Client: The target is a HicB-like antitoxin domain-containing protein from Lactobacillales.

Target sequence: MVLYYAIFNPEGPQFNVSFPDLPELFTSGKNMTDALHMAKDALEGYLLWLEDENEPFPPTSEYDEISLSKGDLLIPIEANLEVARLKENTKMIKKTLTIPNYVNALAEKEGINFSQTLTEVLKEKLQIR

Starting minibinder: NPRGILHIYVKAVPGVLSIVREQLRKNPKVKLVIVIVERVSDKEYEEIKQVLVDFAKKNHQSIQIERRN

Consultant: All structures and effects on binding here are computed predictions, not measurements.

Client: What do the binder swaps V10F, S18L and I19V do?

Consultant: They are predicted to weaken binding greatly. The binder's helix residue I19 rests on target F26 and T27, while its V10 and S18 only graze the target. Shortening I19 may remove support, but the variant has no reliable pose to show that. The start remains the incumbent.

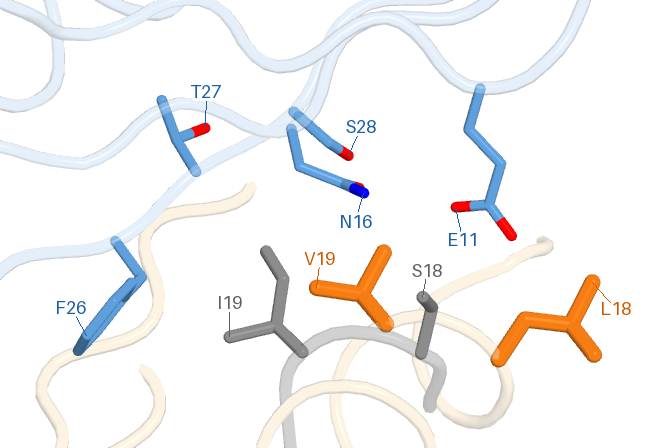
I19V and S18L near target E11, F26 and T27, with old side chains gray, new ones orange and target residues blue. In every panel, a dashed line is a polar contact in that particular model; some don't hold up in repeat predictions, and the text doesn't count them.

Client: And N1D, Q23G and E38K?

Consultant: Computed binding goes up sharply, making this the incumbent. On the binder's second strand, E38 sat near the like-charged target D41; lysine now lies against it, plausibly relieving repulsion. Binder position 1 has no stable contact, and G23 mostly lets go of target F26. No swap earns the credit alone.

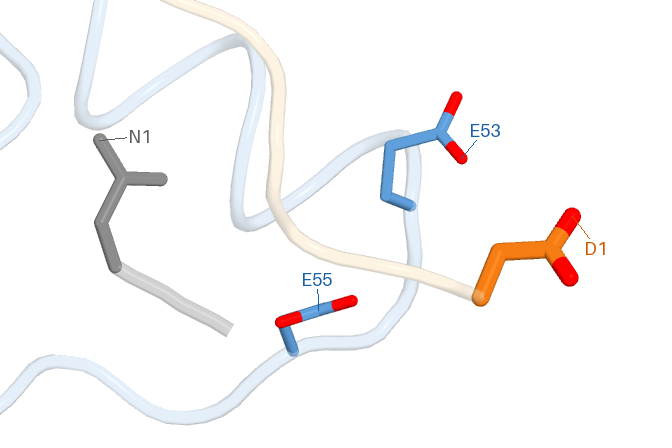
N1D with target E53 and E55, the old binder overlaid on the new pose.

Client: What about D1N with K11N?

Consultant: That pair is predicted to be strongly deleterious. The binder's loop residue K11 forms a salt bridge with target D34. Asparagine instead hydrogen-bonds to target T27, D41 and the M38 backbone, in a different pose that apparently suits the interface less.

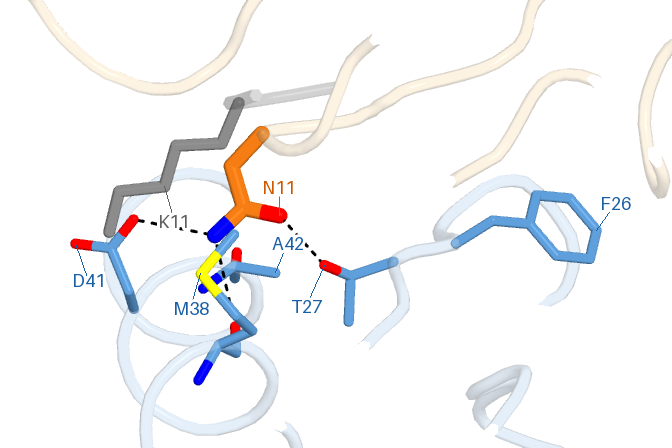
K11N near target T27, M38 and D41, the old binder overlaid on the new pose.

Client: Y9A and K11I?

Consultant: Computed binding drops steeply, and no dependable pose emerges. Y9, on the binder's first strand, nestles against target L25, D41, A42 and G45. Alanine probably cannot fill that space, and isoleucine cannot keep the salt bridge to target D34.

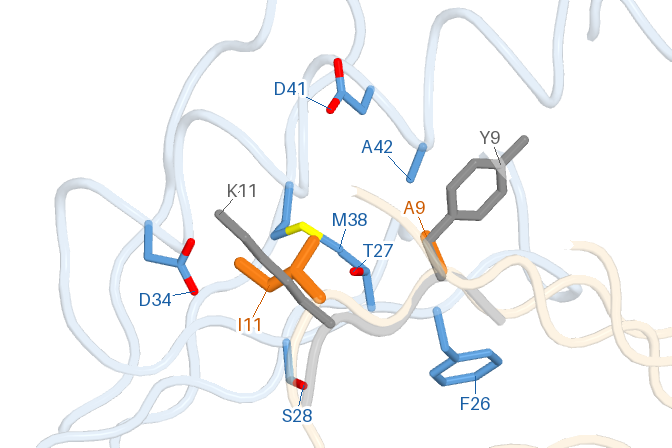
Y9A and K11I near target D34, D41 and A42, the variant overlaid on the earlier pose.

Client: How does H7F with I19K fare?

Consultant: It is predicted to be very harmful, leaving the pose uncertain. Binder H7 pairs its backbone with target E24 and F26 and leans on Y46 and W49. Phenylalanine removes its ring's polar atoms, while lysine brings charge to a packing site on target F26. Either could be responsible.

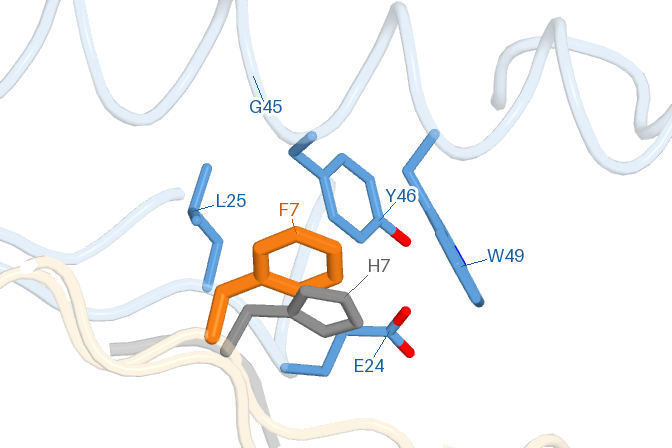
H7F beside target E24, Y46 and W49.

Client: And I19K with I5V instead?

Consultant: Predicted binding is again far weaker, with no trustworthy pose. Valine shortens a first-strand side chain that touches target W49. The shared lysine is the likelier culprit, though neither design isolates it.

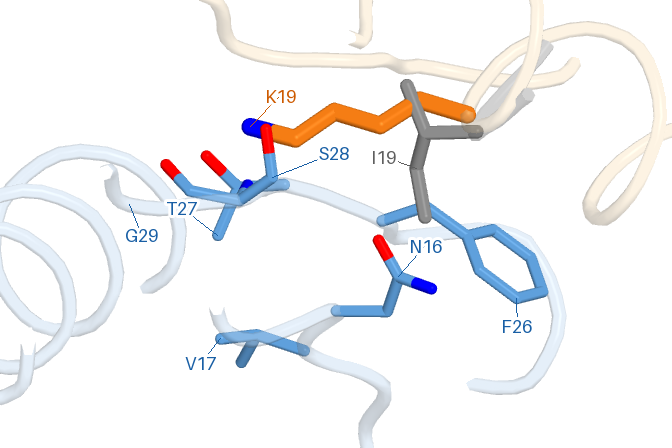
I19K near target N16, F26 and T27, the variant overlaid on the earlier pose.

Client: What happens with H7Y and E22F?

Consultant: They are predicted to be neutral, so the incumbent stays. Tyrosine keeps the backbone pairing and the contacts with target Y46 and W49, suggesting another polar ring fits. On the binder's helix, F22 reaches target N9, N16 and F26, but losses elsewhere, including binder I5 against target W49, may offset that.

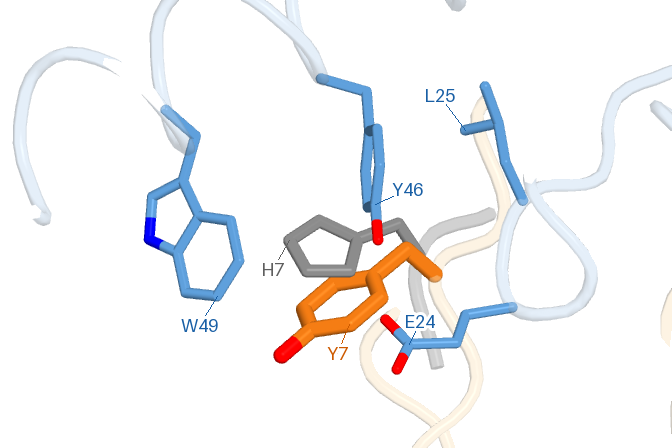
H7Y beside target E24, Y46 and W49.

Client: H7L and R39K?

Consultant: Computed binding goes down heavily. Leucine preserves histidine's contacts, though it lacks a flat ring to set against the target's aromatics. The clearer loss is in a binder loop, where R39 forms a salt bridge with target D41 and the shorter lysine holds nothing steadily.

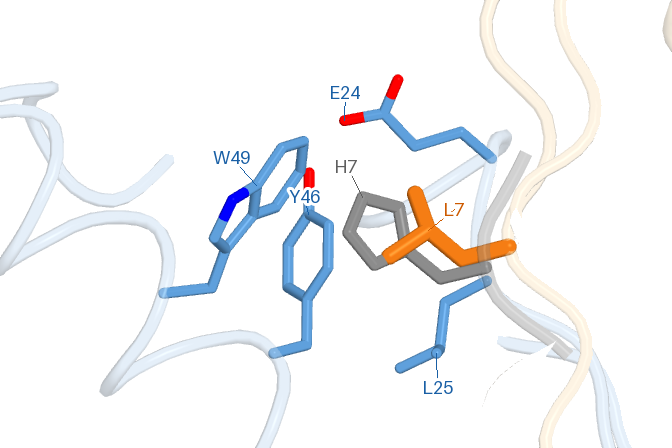
H7L beside target E24, Y46 and W49.

Client: What about I5N with R39Y?

Consultant: This design is predicted to weaken binding. Asparagine gives up the hydrophobic contact with target W49. Tyrosine lies against target H37, M38 and D41 and hydrogen-bonds to D41, but forfeits the charge pairing. Touching more residues need not make up for such losses.

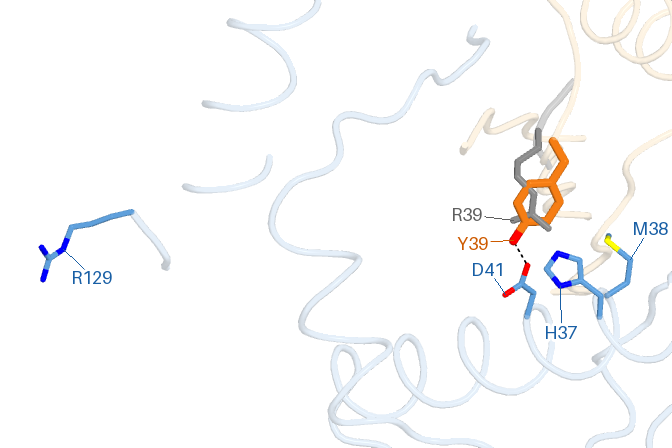
R39Y near target H37, M38 and D41.

Client: L6M, G15N and R39K?

Consultant: Together they are predicted to be harmful. Methionine keeps the first strand's contacts with target E24 and F26, and the loop asparagine only brushes the target. Lysine again loses the bridge to target D41, the most visible candidate for the decline.

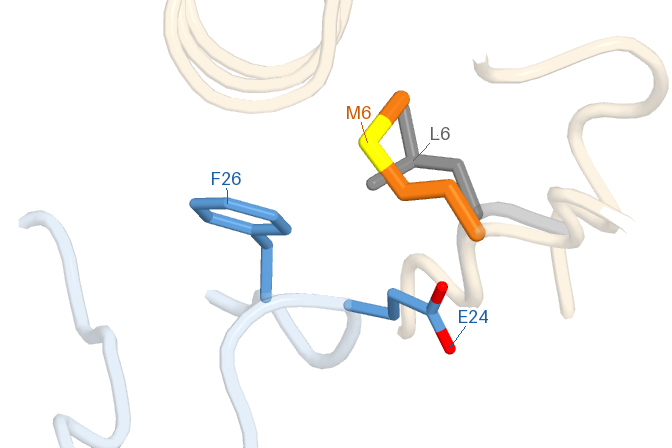
L6M beside target E24 and F26.

Client: And D1N with K38L?

Consultant: These are predicted to strengthen binding, and both enter the incumbent. Binder N1 hydrogen-bonds to target E24, which aspartate would tend to repel. Binder L38 touches target M38 as well as D41, suggesting that this position can use hydrophobic packing and needs no positive charge.

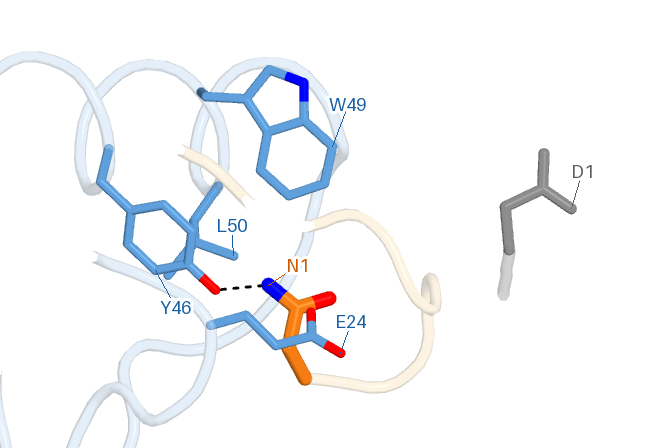
D1N near target E24 and W49, the old binder overlaid on the new pose.

Client: What do N1Q and K11N do?

Consultant: Computed binding goes up, and this becomes the incumbent. Glutamine loses the bond to target E24. Binder K11, however, lay near the positive target R129; asparagine removes that likely repulsion and hydrogen-bonds to target D34 while staying against M38. K11N accompanied a steep predicted loss earlier, so the surrounding sequence seems to matter.

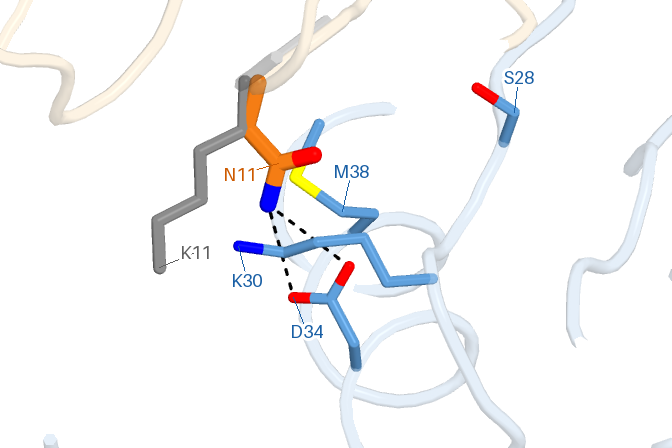
K11N near target K30, D34 and M38.

Client: N11L and P14T?

Consultant: They are predicted to be deleterious. Leucine still meets target M38 but cannot replace the hydrogen bond to D34. Binder position 14 only skims target Q14 either way, although losing proline might loosen the loop.

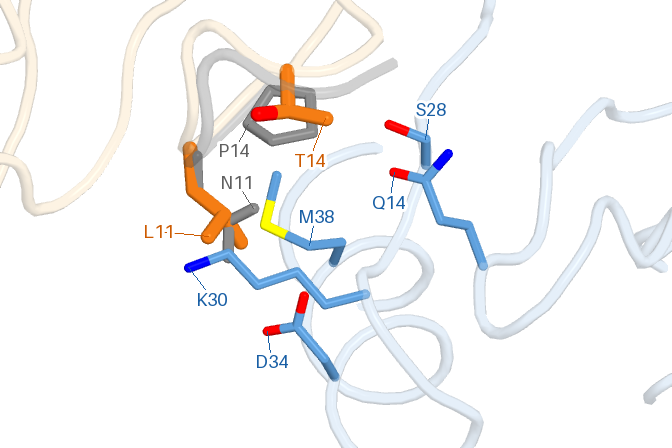
N11L and P14T near target Q14, D34 and M38.

Client: How about Y9F with K26R?

Consultant: Computed binding falls sharply. The pose changes, with binder F9 taking the site at target E24, Y46 and W49 that binder H7 held, as though the strand has slipped. On the helix, arginine loses lysine's contact with target F26. Even conservative swaps can rearrange a modelled interface.

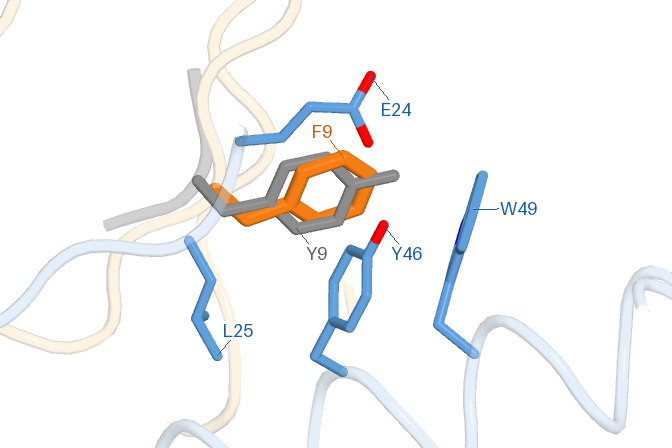
Y9F near target E24, Y46 and W49, the old binder overlaid on the new pose.

Client: H7V and I8W?

Consultant: That pair is predicted to be very harmful. Valine keeps the backbone pairing and tryptophan gains contact with target F26, but the pose shifts and binder R3 loses its salt bridges to target E53 and E55. Removing one ring and adding bulk next door may seat the strand less well.

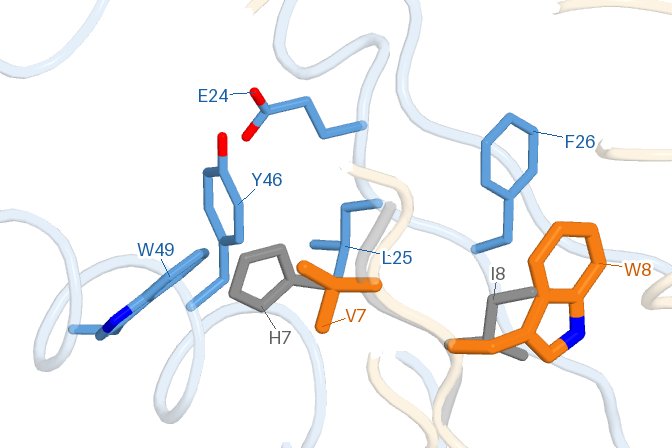
H7V and I8W beside target F26, Y46 and W49.

Client: What of I5R with R39K?

Consultant: Computed binding goes down. Here lysine retains the bridge to target D41, which directs suspicion toward binder position 5. Arginine there scarcely reaches target W49, and binder R3 also loses its contact with that ring.

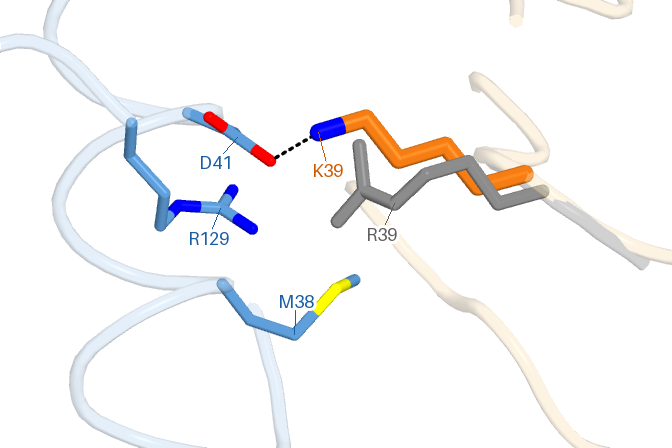
R39K near target M38, D41 and R129.

Client: I19T and G23W?

Consultant: They are predicted to weaken binding. Tryptophan settles against target F26, but the smaller, polar threonine surrenders the contacts with target N16, F26 and T27. Binder K26 and N27 lose contacts too, so bulk further along the helix appears not to compensate.

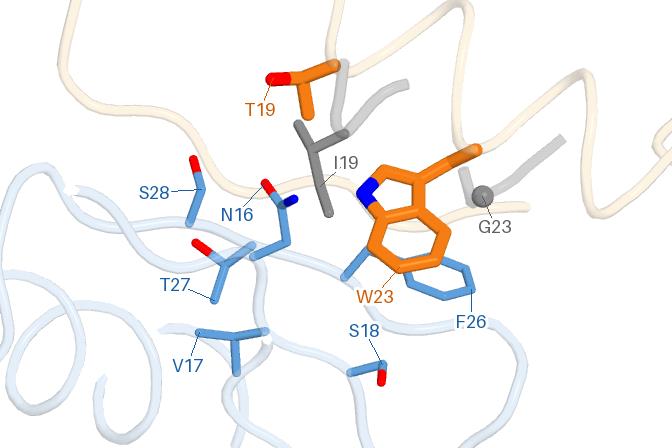
I19T and G23W near target N16, F26 and T27.

Client: And I8F, I19G and N27W?

Consultant: The combination is predicted to be deleterious. Phenylalanine meets target F26, and the loop tryptophan rests on target P23 while keeping a hydrogen bond to its backbone. Yet glycine leaves the helix's packing site empty and binder L6 comes off target F26, which may outweigh those gains.

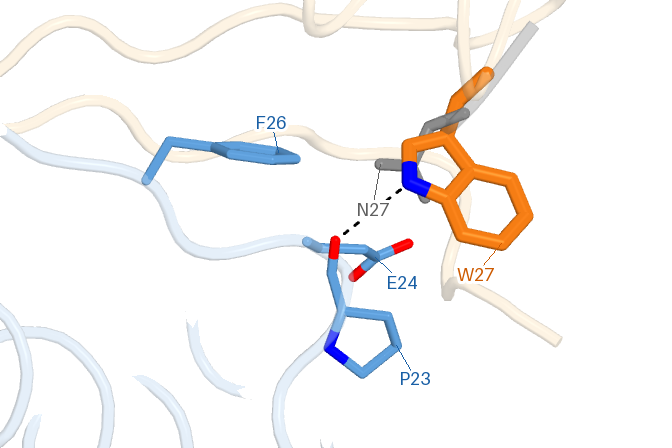
N27W beside target P23, E24 and F26.

Client: What about H7L, L38F and Q64H?

Consultant: They are predicted to weaken binding greatly. Phenylalanine keeps the contacts with target M38 and D41, and position 64, on the binder's third strand, makes no lasting contact. Leucine maintains the strand pairing, but binder R3 and G4 lose backbone hydrogen bonds to target E24. H7L recurs in large predicted losses, though its own contacts don't explain why.

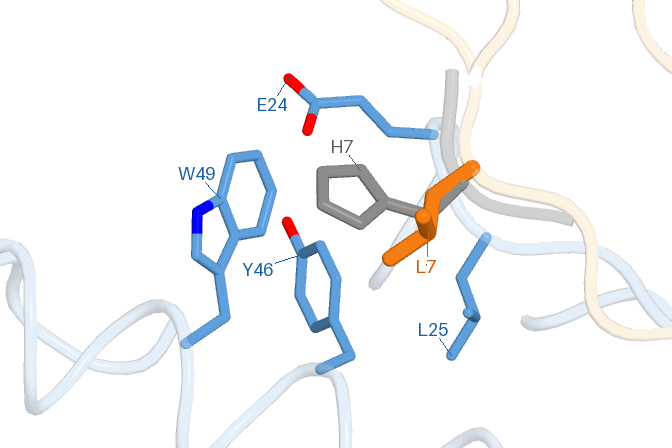
H7L beside target L25, Y46 and W49.

Client: Which design comes out best, and what does this target want?

Consultant: The best is the incumbent carrying N1Q, K11N, Q23G and E38L relative to the start. It is predicted to bind far more strongly than the start, with a confidently modelled interface.

Its sequence: QPRGILHIYVNAVPGVLSIVREGLRKNPKVKLVIVIVLRVSDKEYEEIKQVLVDFAKKNHQSIQIERRN

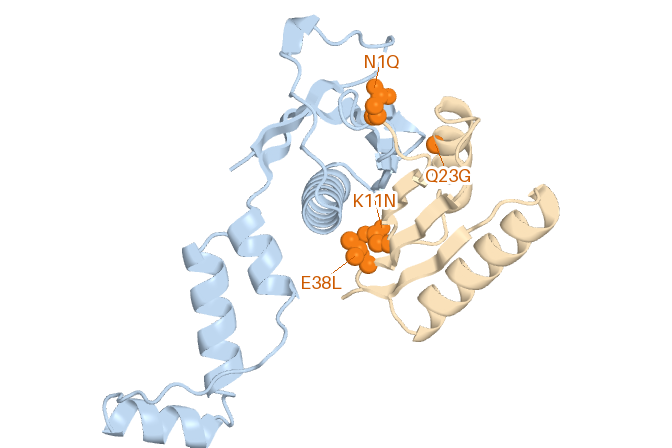
The final complex, with the target pale blue, the binder pale orange and side chains that differ from the start as orange spheres.

Consultant: The predictions favor a binder strand that pairs its backbone with target E24 and F26. Along it, they favor isoleucine at 5 against target W49, a polar ring such as histidine or tyrosine at 7 against target Y46 and W49, and tyrosine at 9 against target L25, A42 and G45. From the binder's helix, a hydrophobic isoleucine at 19 covers target F26 and T27.

Near the target's acidic helix residues, they favor asparagine at binder position 11 to hydrogen-bond with target D34, at least alongside the binder's Q1 and L38. Leucine at 38 supplies packing, and arginine at 39 bridges to target D41 more consistently than lysine.

They disfavor an acid at binder position 38, polar replacements at 5, aliphatic residues at 7, replacing Y9, and small or charged residues at 19. Extra aromatics around target F26 bring no net predicted gain in these combinations. Because every design changes several residues, each preference remains an inference.